Student: The target is a DUF4404 family protein from Vibrio.

Target sequence: MVSSDNALNFDVKKQLEQIEAFTRDQQQEVQEMIAKSREQFNVSDPEESVDRIESEVNGMLSNIEGLLEQEIRKINEQLQQLLPND

Starting binder: DKKEYLALIKRLLAKGYNLIENMAQYFAEAGNLSGDLSFFTDEEKEELDEEWEKIEEMDEDDVDIDAFKKFAKLLIKYAKKNSKKVLEKAFN

Predicted complex (target, then binder):
């Protein structure tokens, strides 16, 4: 039977790996957006290109907010399970 | 243990902040800017630093989940507020 200390270490490592994967995925999306923006800047009106990129940035920021709040909630649930019993 | 989960939240919030600032640096490089570009004004950075100090000083017996949520919300609020200005500076 797995010890409680061993189970807790596994959960923390798993959540850390999920956060690092999320960060890597978001950085990759930023790089792709920049490459797309350079292409659009070369062929489109600059003002229209900025408005379009801003919409994509705000969408990405909303995704980041949702993932941060979700991960904070998941970690808080783990913390509540670790609270001292009386 | 609680110390590990508290460190994990702190690391998560730091990564969120760095992700946003890295985005600004990528736009600065794409626009060939020679100076720094940031989604946050100097005043907003000061406010974020003040809130971050509260989080850094937090210990495992005094965990305040609302402080974590407040920091995350301030990051996104200010980044959205400034996003058009950042892009205009990078590309125009």
């Amino acid at each position: 039977m797995v010890s409680s200390d061993n189970a807790l270490n596994f959960d923390v490592k798993k959540q850390l790996e999920q956060i690092e994967a999320f960060t890597r995925d978001q950085q990759q999306e930023v790089q792709e957006m920049i490459a797309k923006s350079r292409e659009q800047f070369n062929v489109s009106d600059p003002e229209e290109s900025v408005d379009r990129i801003e919409s994509e940035v705000n969408g990405m920021l909303s995704n980041i907010e949702g993932l941060l709040e979700q991960e904070i909630r998941k970690i808080n649930e783990q913390l509540q399970q670790l609270l001292p019993n009386d | 243990d609680k110390k590990e989960y508290l460190a994990l939240i702190k690391r998560l919030l730091a990564k969120g902040y760095n992700l946003i600032e890295n985005m600004a640096q990528y736009f600065a490089e794409a626009g060939n800017l020679s100076g720094d570009l940031s989604f946050f004004t100097d005043e907003e950075k000061e406010e974020l630093d003040e809130e971050w100090e509260k989080i850094e000083e937090m210990d495992e017996d005094d965990v305040d989940i609302d402080a974590f949520k407040k920091f995350a919300k301030l990051l996104i609020k200010y980044a959205k507020k400034n996003s058009k200005k950042v892009l205009e500076k990078a590309f125009n």

Tutor: All the structures and binding outcomes here are computed predictions, not measurements.

Student: Suppose someone swaps A79L+E88W into the binder. Is that an upgrade for binding?

Tutor: No, a large predicted downgrade. In the binder's third helix, A79 rests against target L61, while E88 only grazes target V50. With both substitutions, the binder can't be placed reliably, so there are no new contacts to read. Added bulk may disrupt the fit, but either change could be responsible. The starting design stays.

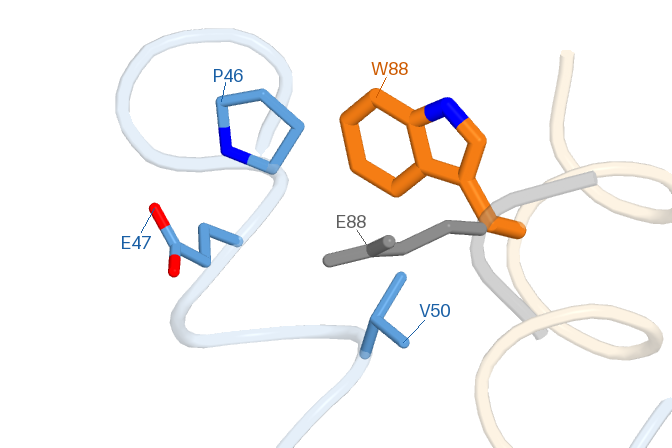
E88W near target P46, E47 and V50, with the old side chain gray, the new one orange and target residues blue. Here and below, any dashes link polar atoms that lie close in one sampled model; the text counts only contacts that most of the models share.

Student: How does I9V+L13A change affinity for the target?

Tutor: It probably leaves predicted affinity about unchanged. In the binder's first helix, valine at 9 still meets target I75, while alanine at 13 gives up a faint touch on target I72. Binder F68 also leaves that residue. These losses seem tolerable, but the pair isn't kept.

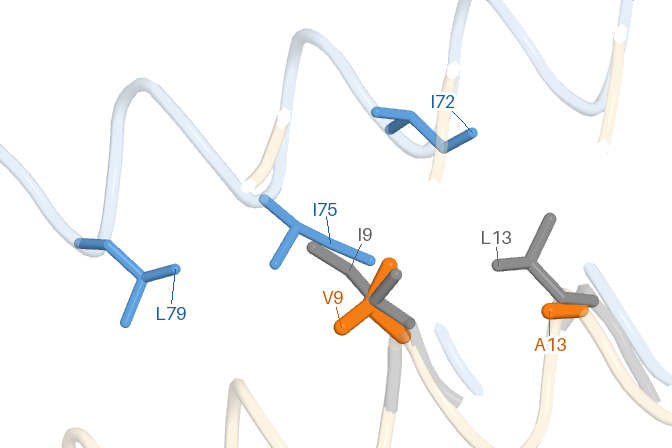
I9V+L13A beside target I72, I75 and L79.

Student: So if I introduce Y26W, does binding go down?

Tutor: No, it is predicted to hold steady. Binder Y26 lies against target V30, Q31 and I34 and hydrogen-bonds to Q31. Tryptophan trades target Q31 for Q27 while keeping the hydrophobic partners, apparently an even exchange. Tyrosine stays.

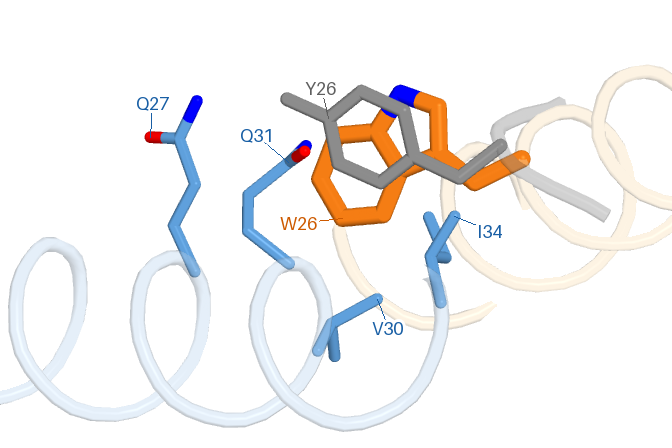
Y26W with target Q27, V30, Q31 and I34.

Student: How would L87I change the binder's engagement with the target?

Tutor: It greatly strengthens modelled engagement. Leucine, in the third helix, contacts target I53 and E54, and isoleucine adds V50. Elsewhere, binder K15, Y26 and F91 pick up target E20, Q27 and R38, respectively. Isoleucine is the same size but branches nearer the backbone, a shape that may seat the binder better. This becomes the best design so far.

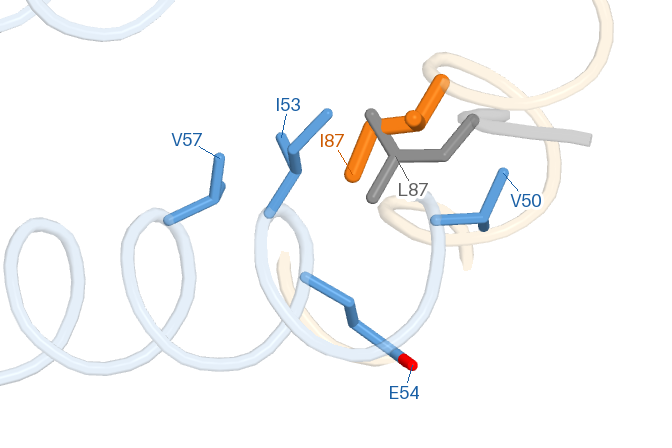
L87I among target V50, I53, E54 and V57.

Student: Suppose someone adds F91R to that design. Is that an upgrade?

Tutor: No, a steep downgrade in predicted binding. Binder F91 nestles among target S37, R38, F41 and I53. Arginine keeps only F41 of these and shifts toward target P46 and V50. The site probably prefers a flat, nonpolar ring to a flexible chain sharing the charge of target R38. Phenylalanine stays.

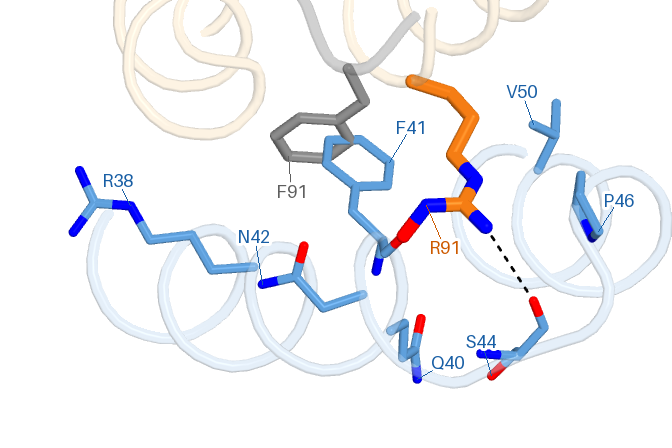
F91R with target R38, F41, P46 and V50.

Student: How does E4L change affinity?

Tutor: Expected affinity stays about level. Binder E4 only brushes target N9 and V12, and leucine is just as loosely placed beside those and target L8. A hydrophobic side chain presumably gains little where it is hardly buried. It isn't carried forward.

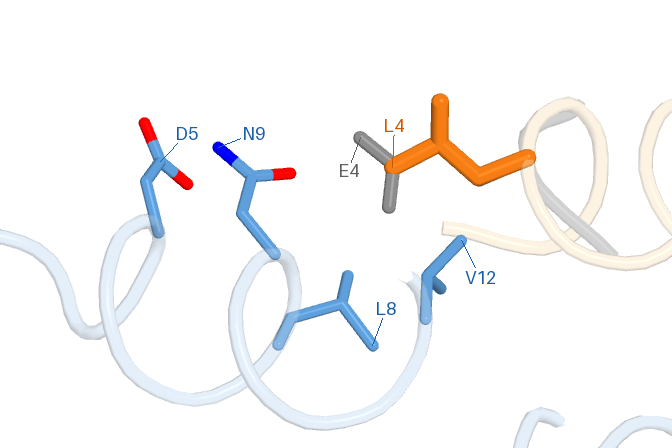
E4L near target D5, L8, N9 and V12.

Student: If I introduce L8E+I9Q, does binding go down?

Tutor: Yes, predicted binding drops. Binder L8 contacts target Q15, L16 and I75, whereas glutamate meets V12 and L16. Glutamine at binder position 9 keeps target I75 and adds I72, and binder R11 loses its salt bridge to target E20. Burying polar groups against hydrophobic residues is probably costly, though the substitutions can't be judged separately. Neither is kept.

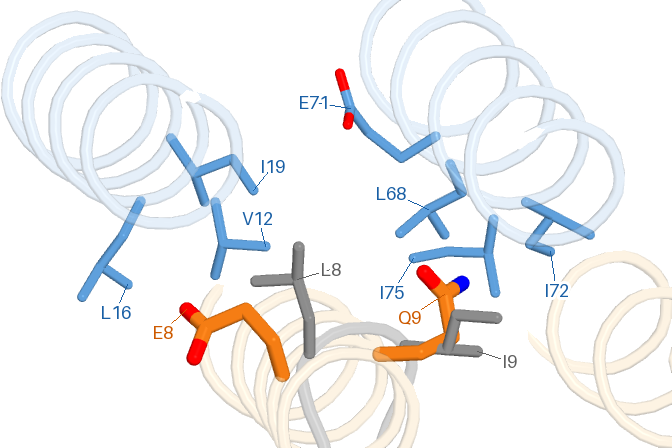
L8E+I9Q facing target V12, L16, I72 and I75.

Student: How would F27A change engagement?

Tutor: It weakens computed engagement. Binder F27, in the first helix, sits against target I34, I53 and V57, while alanine scarcely reaches I34. That likely leaves a hydrophobic patch uncovered, and new polar contacts from binder K80 and S83 don't appear to compensate. Phenylalanine remains.

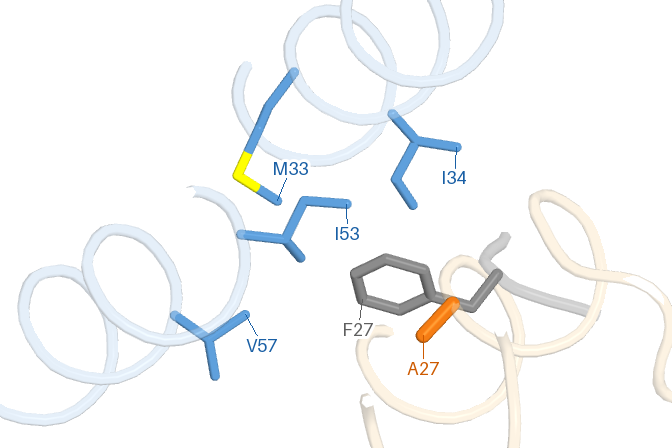
F27A with target M33, I34, I53 and V57.

Student: Suppose the next step is S83F. Is that an upgrade?

Tutor: No, a large predicted downgrade. Binder S83, in the third helix, hydrogen-bonds to target N58. Phenylalanine instead presses on target V57 and L61. Binder F39 loses target V57, binder K84 loses its salt bridge to target D51, and binder E88 comes near the similarly charged target E54. The ring seems to disturb its neighbours, and serine stays.

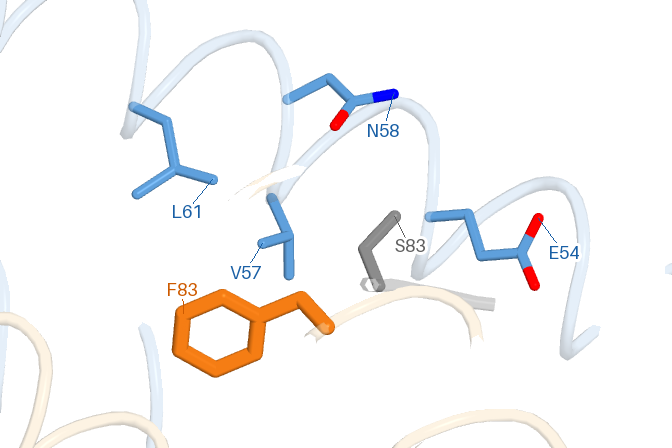
S83F beside target E54, V57, N58 and L61.

Student: What does D1S+I9L do to affinity?

Tutor: It probably raises it, according to the prediction. Binder position 1 hardly touches the target either way. Leucine at 9 keeps target I75 and adds I72, which binder L12 and L13 now also contact as binder F68 lets go. Better hydrophobic packing is a plausible reason, although this step doesn't isolate I9L. Both substitutions join the best design so far.

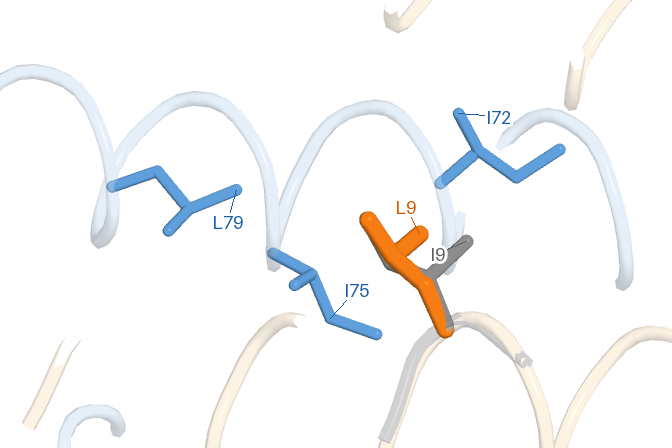
I9L with target I72, I75 and L79.

Student: So if I now introduce S1N+S83V, does binding go down?

Tutor: No, modelled binding holds steady. Binder position 1 remains peripheral. Valine at 83 exchanges the hydrogen bond to target N58 for packing against target E54 and V57. The bond thus looks replaceable, which suggests that phenylalanine's trouble is its size. The pair is set aside.

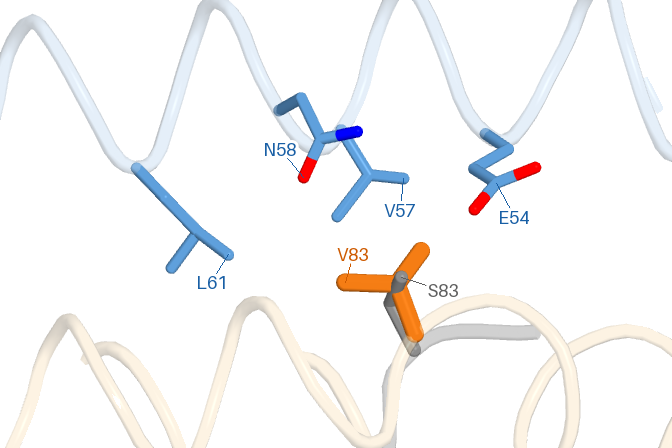
S83V beside target E54, V57, N58 and L61.

Student: How would R11L+K15N change engagement?

Tutor: It strengthens predicted engagement. In the first helix, binder R11 leans on target L16, which leucine only skims. Binder K15 has a salt bridge to target E20, whereas asparagine hydrogen-bonds to target T23. Binder L8 and L12 gain target V12 and F22, respectively, though some packing on target I64 and I75 goes. The shorter side chains may let the helix settle more favorably. They share the credit, and both carry forward.

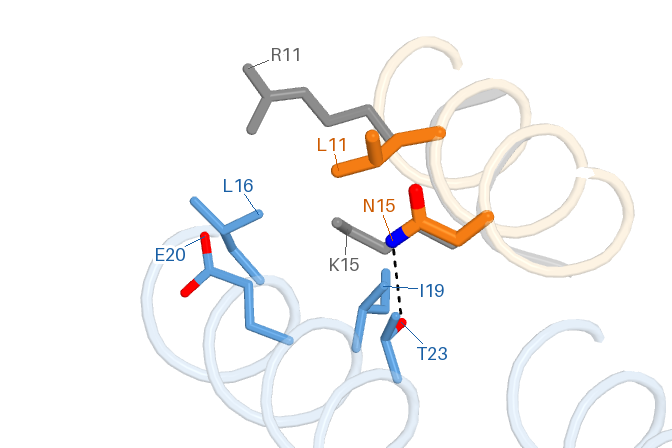
R11L+K15N along target L16, I19, E20 and T23.

Student: Suppose someone swaps in F27Y. Would that be an upgrade?

Tutor: No, a predicted downgrade. Tyrosine meets target I34, I53 and V57 just as phenylalanine does, so the contacts don't explain it. Perhaps its hydroxyl is poorly accommodated in that nonpolar patch. The binder keeps F27.

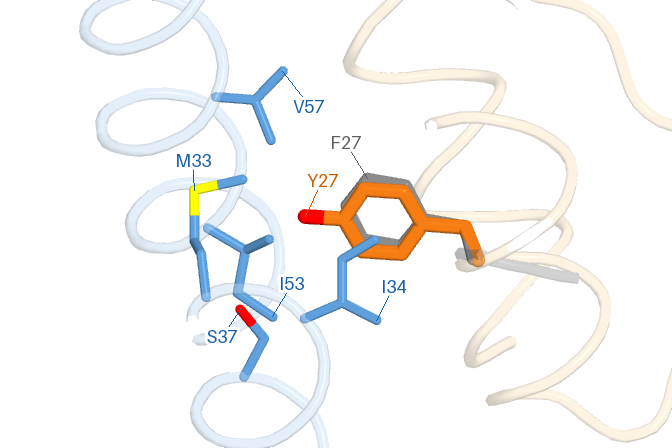
F27Y among target M33, I34, S37, I53 and V57.

Student: How does L12Y+L19Q change affinity?

Tutor: It is expected to lower it sharply. Binder L12 fits among target I19, F22, L68, E71 and I72. Tyrosine loses F22, L68 and I72, while reaching target I75 and hydrogen-bonding to target Q15. Further along the first helix, glutamine at 19 loses target Q27 and hydrogen-bonds to target T23. The new bonds apparently can't repay the disrupted packing, though either substitution could dominate. Both leucines stay.

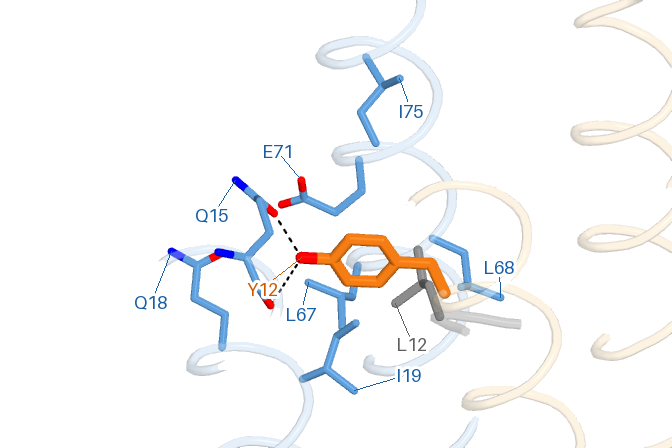
L12Y with target Q15, I19, L68, E71 and I75.

Student: If I introduce F27I+A72E, does binding go down?

Tutor: Yes, computed binding falls a long way. Isoleucine at binder position 27 keeps target I34 but loses I53 and V57. In the third helix, binder A72 touches target L68; glutamate keeps that contact but brings its negative charge near target E65 and E69. Lost packing and repulsion may both contribute, and neither change is kept.

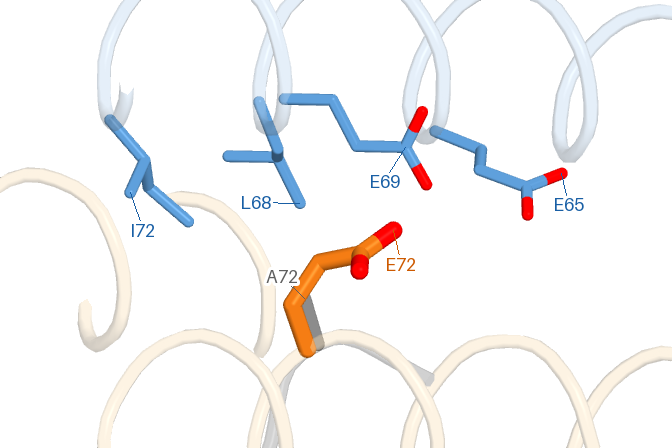
A72E near target E65, L68, E69 and I72.

Student: How would L19F+A72R change engagement?

Tutor: It leaves predicted engagement about unchanged. Phenylalanine at binder position 19 gains target V30 and I64 but loses F22. Arginine at 72 forms salt bridges with target E65 and E69, while binder K73 loses its own bridge to E69. Gains and losses may cancel, and the best design so far stands.

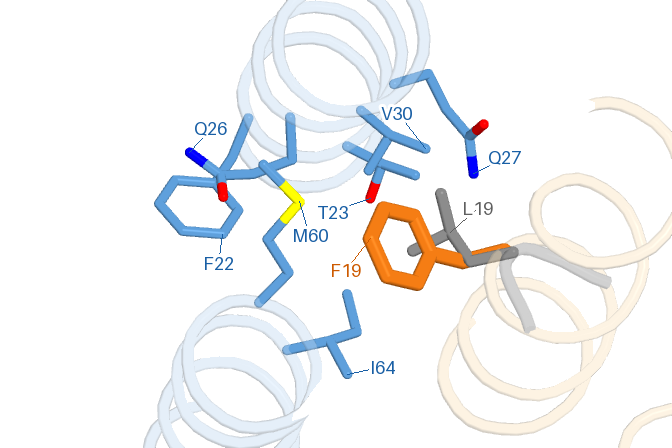
L19F with target F22, T23, Q26, Q27, V30 and I64.

Student: Suppose someone swaps in E4L+Y5S. Is that an upgrade?

Tutor: No, a large downgrade in modelled binding. Binder Y5, early in the first helix, spans target V12, I75, Q78, L79 and L82, while serine retains only L79. Leucine at 4 makes just glancing contact. Since E4L alone is about neutral in an earlier design, losing the ring is the likelier cause. The pair is dropped.

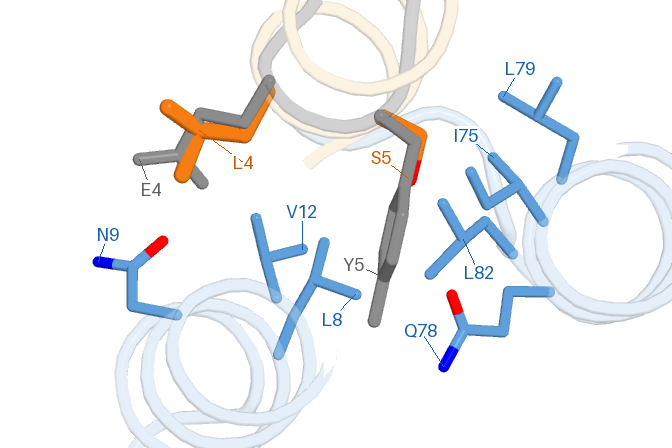
E4L+Y5S with target V12, I75, Q78, L79 and L82.

Student: How does L19H+A30Q change affinity?

Tutor: Predicted affinity is much lower. Histidine at binder position 19 loses target F22 and T23 and gains I64. Glutamine at 30 meets target I34, but alanine's backbone hydrogen bond to target R38 is gone. Added polarity at 19 or bulk at 30 could be responsible, and neither is kept.

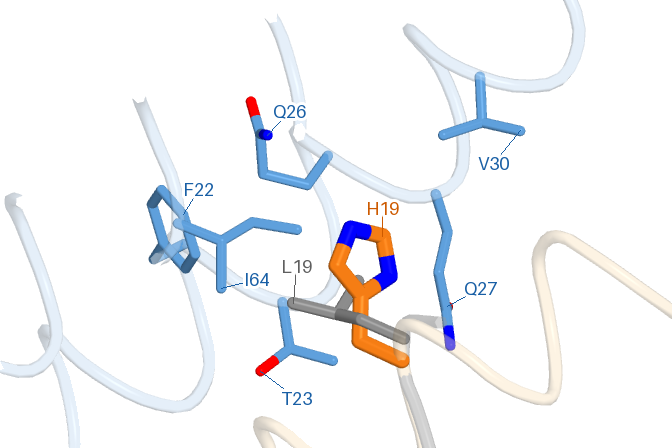
L19H with target F22, T23, Q26, Q27 and I64.

Student: Which design is best overall?

Tutor: The one carrying D1S+I9L+R11L+K15N+L87I. It is predicted to bind far better than the start, with a confidently modelled interface.

Its sequence: SKKEYLALLKLLLANGYNLIENMAQYFAEAGNLSGDLSFFTDEEKEELDEEWEKIEEMDEDDVDIDAFKKFAKLLIKYAKKNSKKVIEKAFN

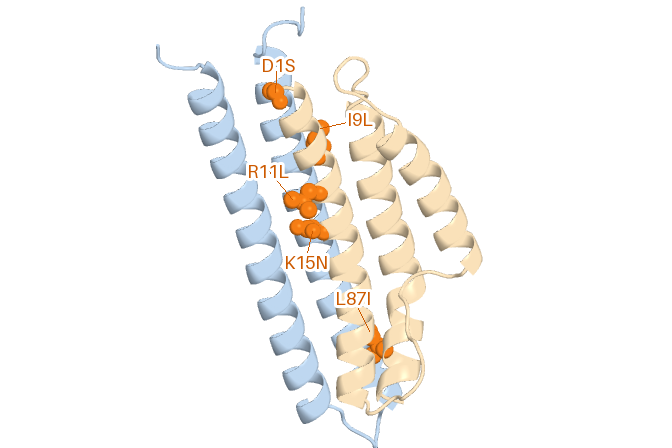
The whole final complex, with the target pale blue, the binder pale orange and the side chains that differ from the start as orange spheres.

Student: So what does this target want from a binder?

Tutor: The predictions favor well-fitted hydrophobic side chains along the binder's first and third helices. The clearest evidence, from single substitutions, supports isoleucine at 87 against target V50 and I53, phenylalanine at 27 against target I34, I53 and V57, and phenylalanine at 91 beside target R38 and F41.

Paired substitutions suggest, less firmly, a large ring at binder position 5, leucines at 8, 9 and 12, and a nonpolar residue at 19. They also favor leucine at 11 together with asparagine at 15, which hydrogen-bonds to target T23. Binder position 83 appears to need something small, like serine or valine, while 4 tolerates leucine and 26 tolerates tryptophan.

The predictions argue against shrinking binder F27 or giving it a hydroxyl, and against arginine at 91 or a bulky ring at 83. More tentatively, they disfavor polar replacements for those first-helix leucines, an acid at 72 facing target E65 and E69, and enlarging binder positions 79 and 88 together. An added hydrogen bond or salt bridge is not expected to help when it costs good hydrophobic packing.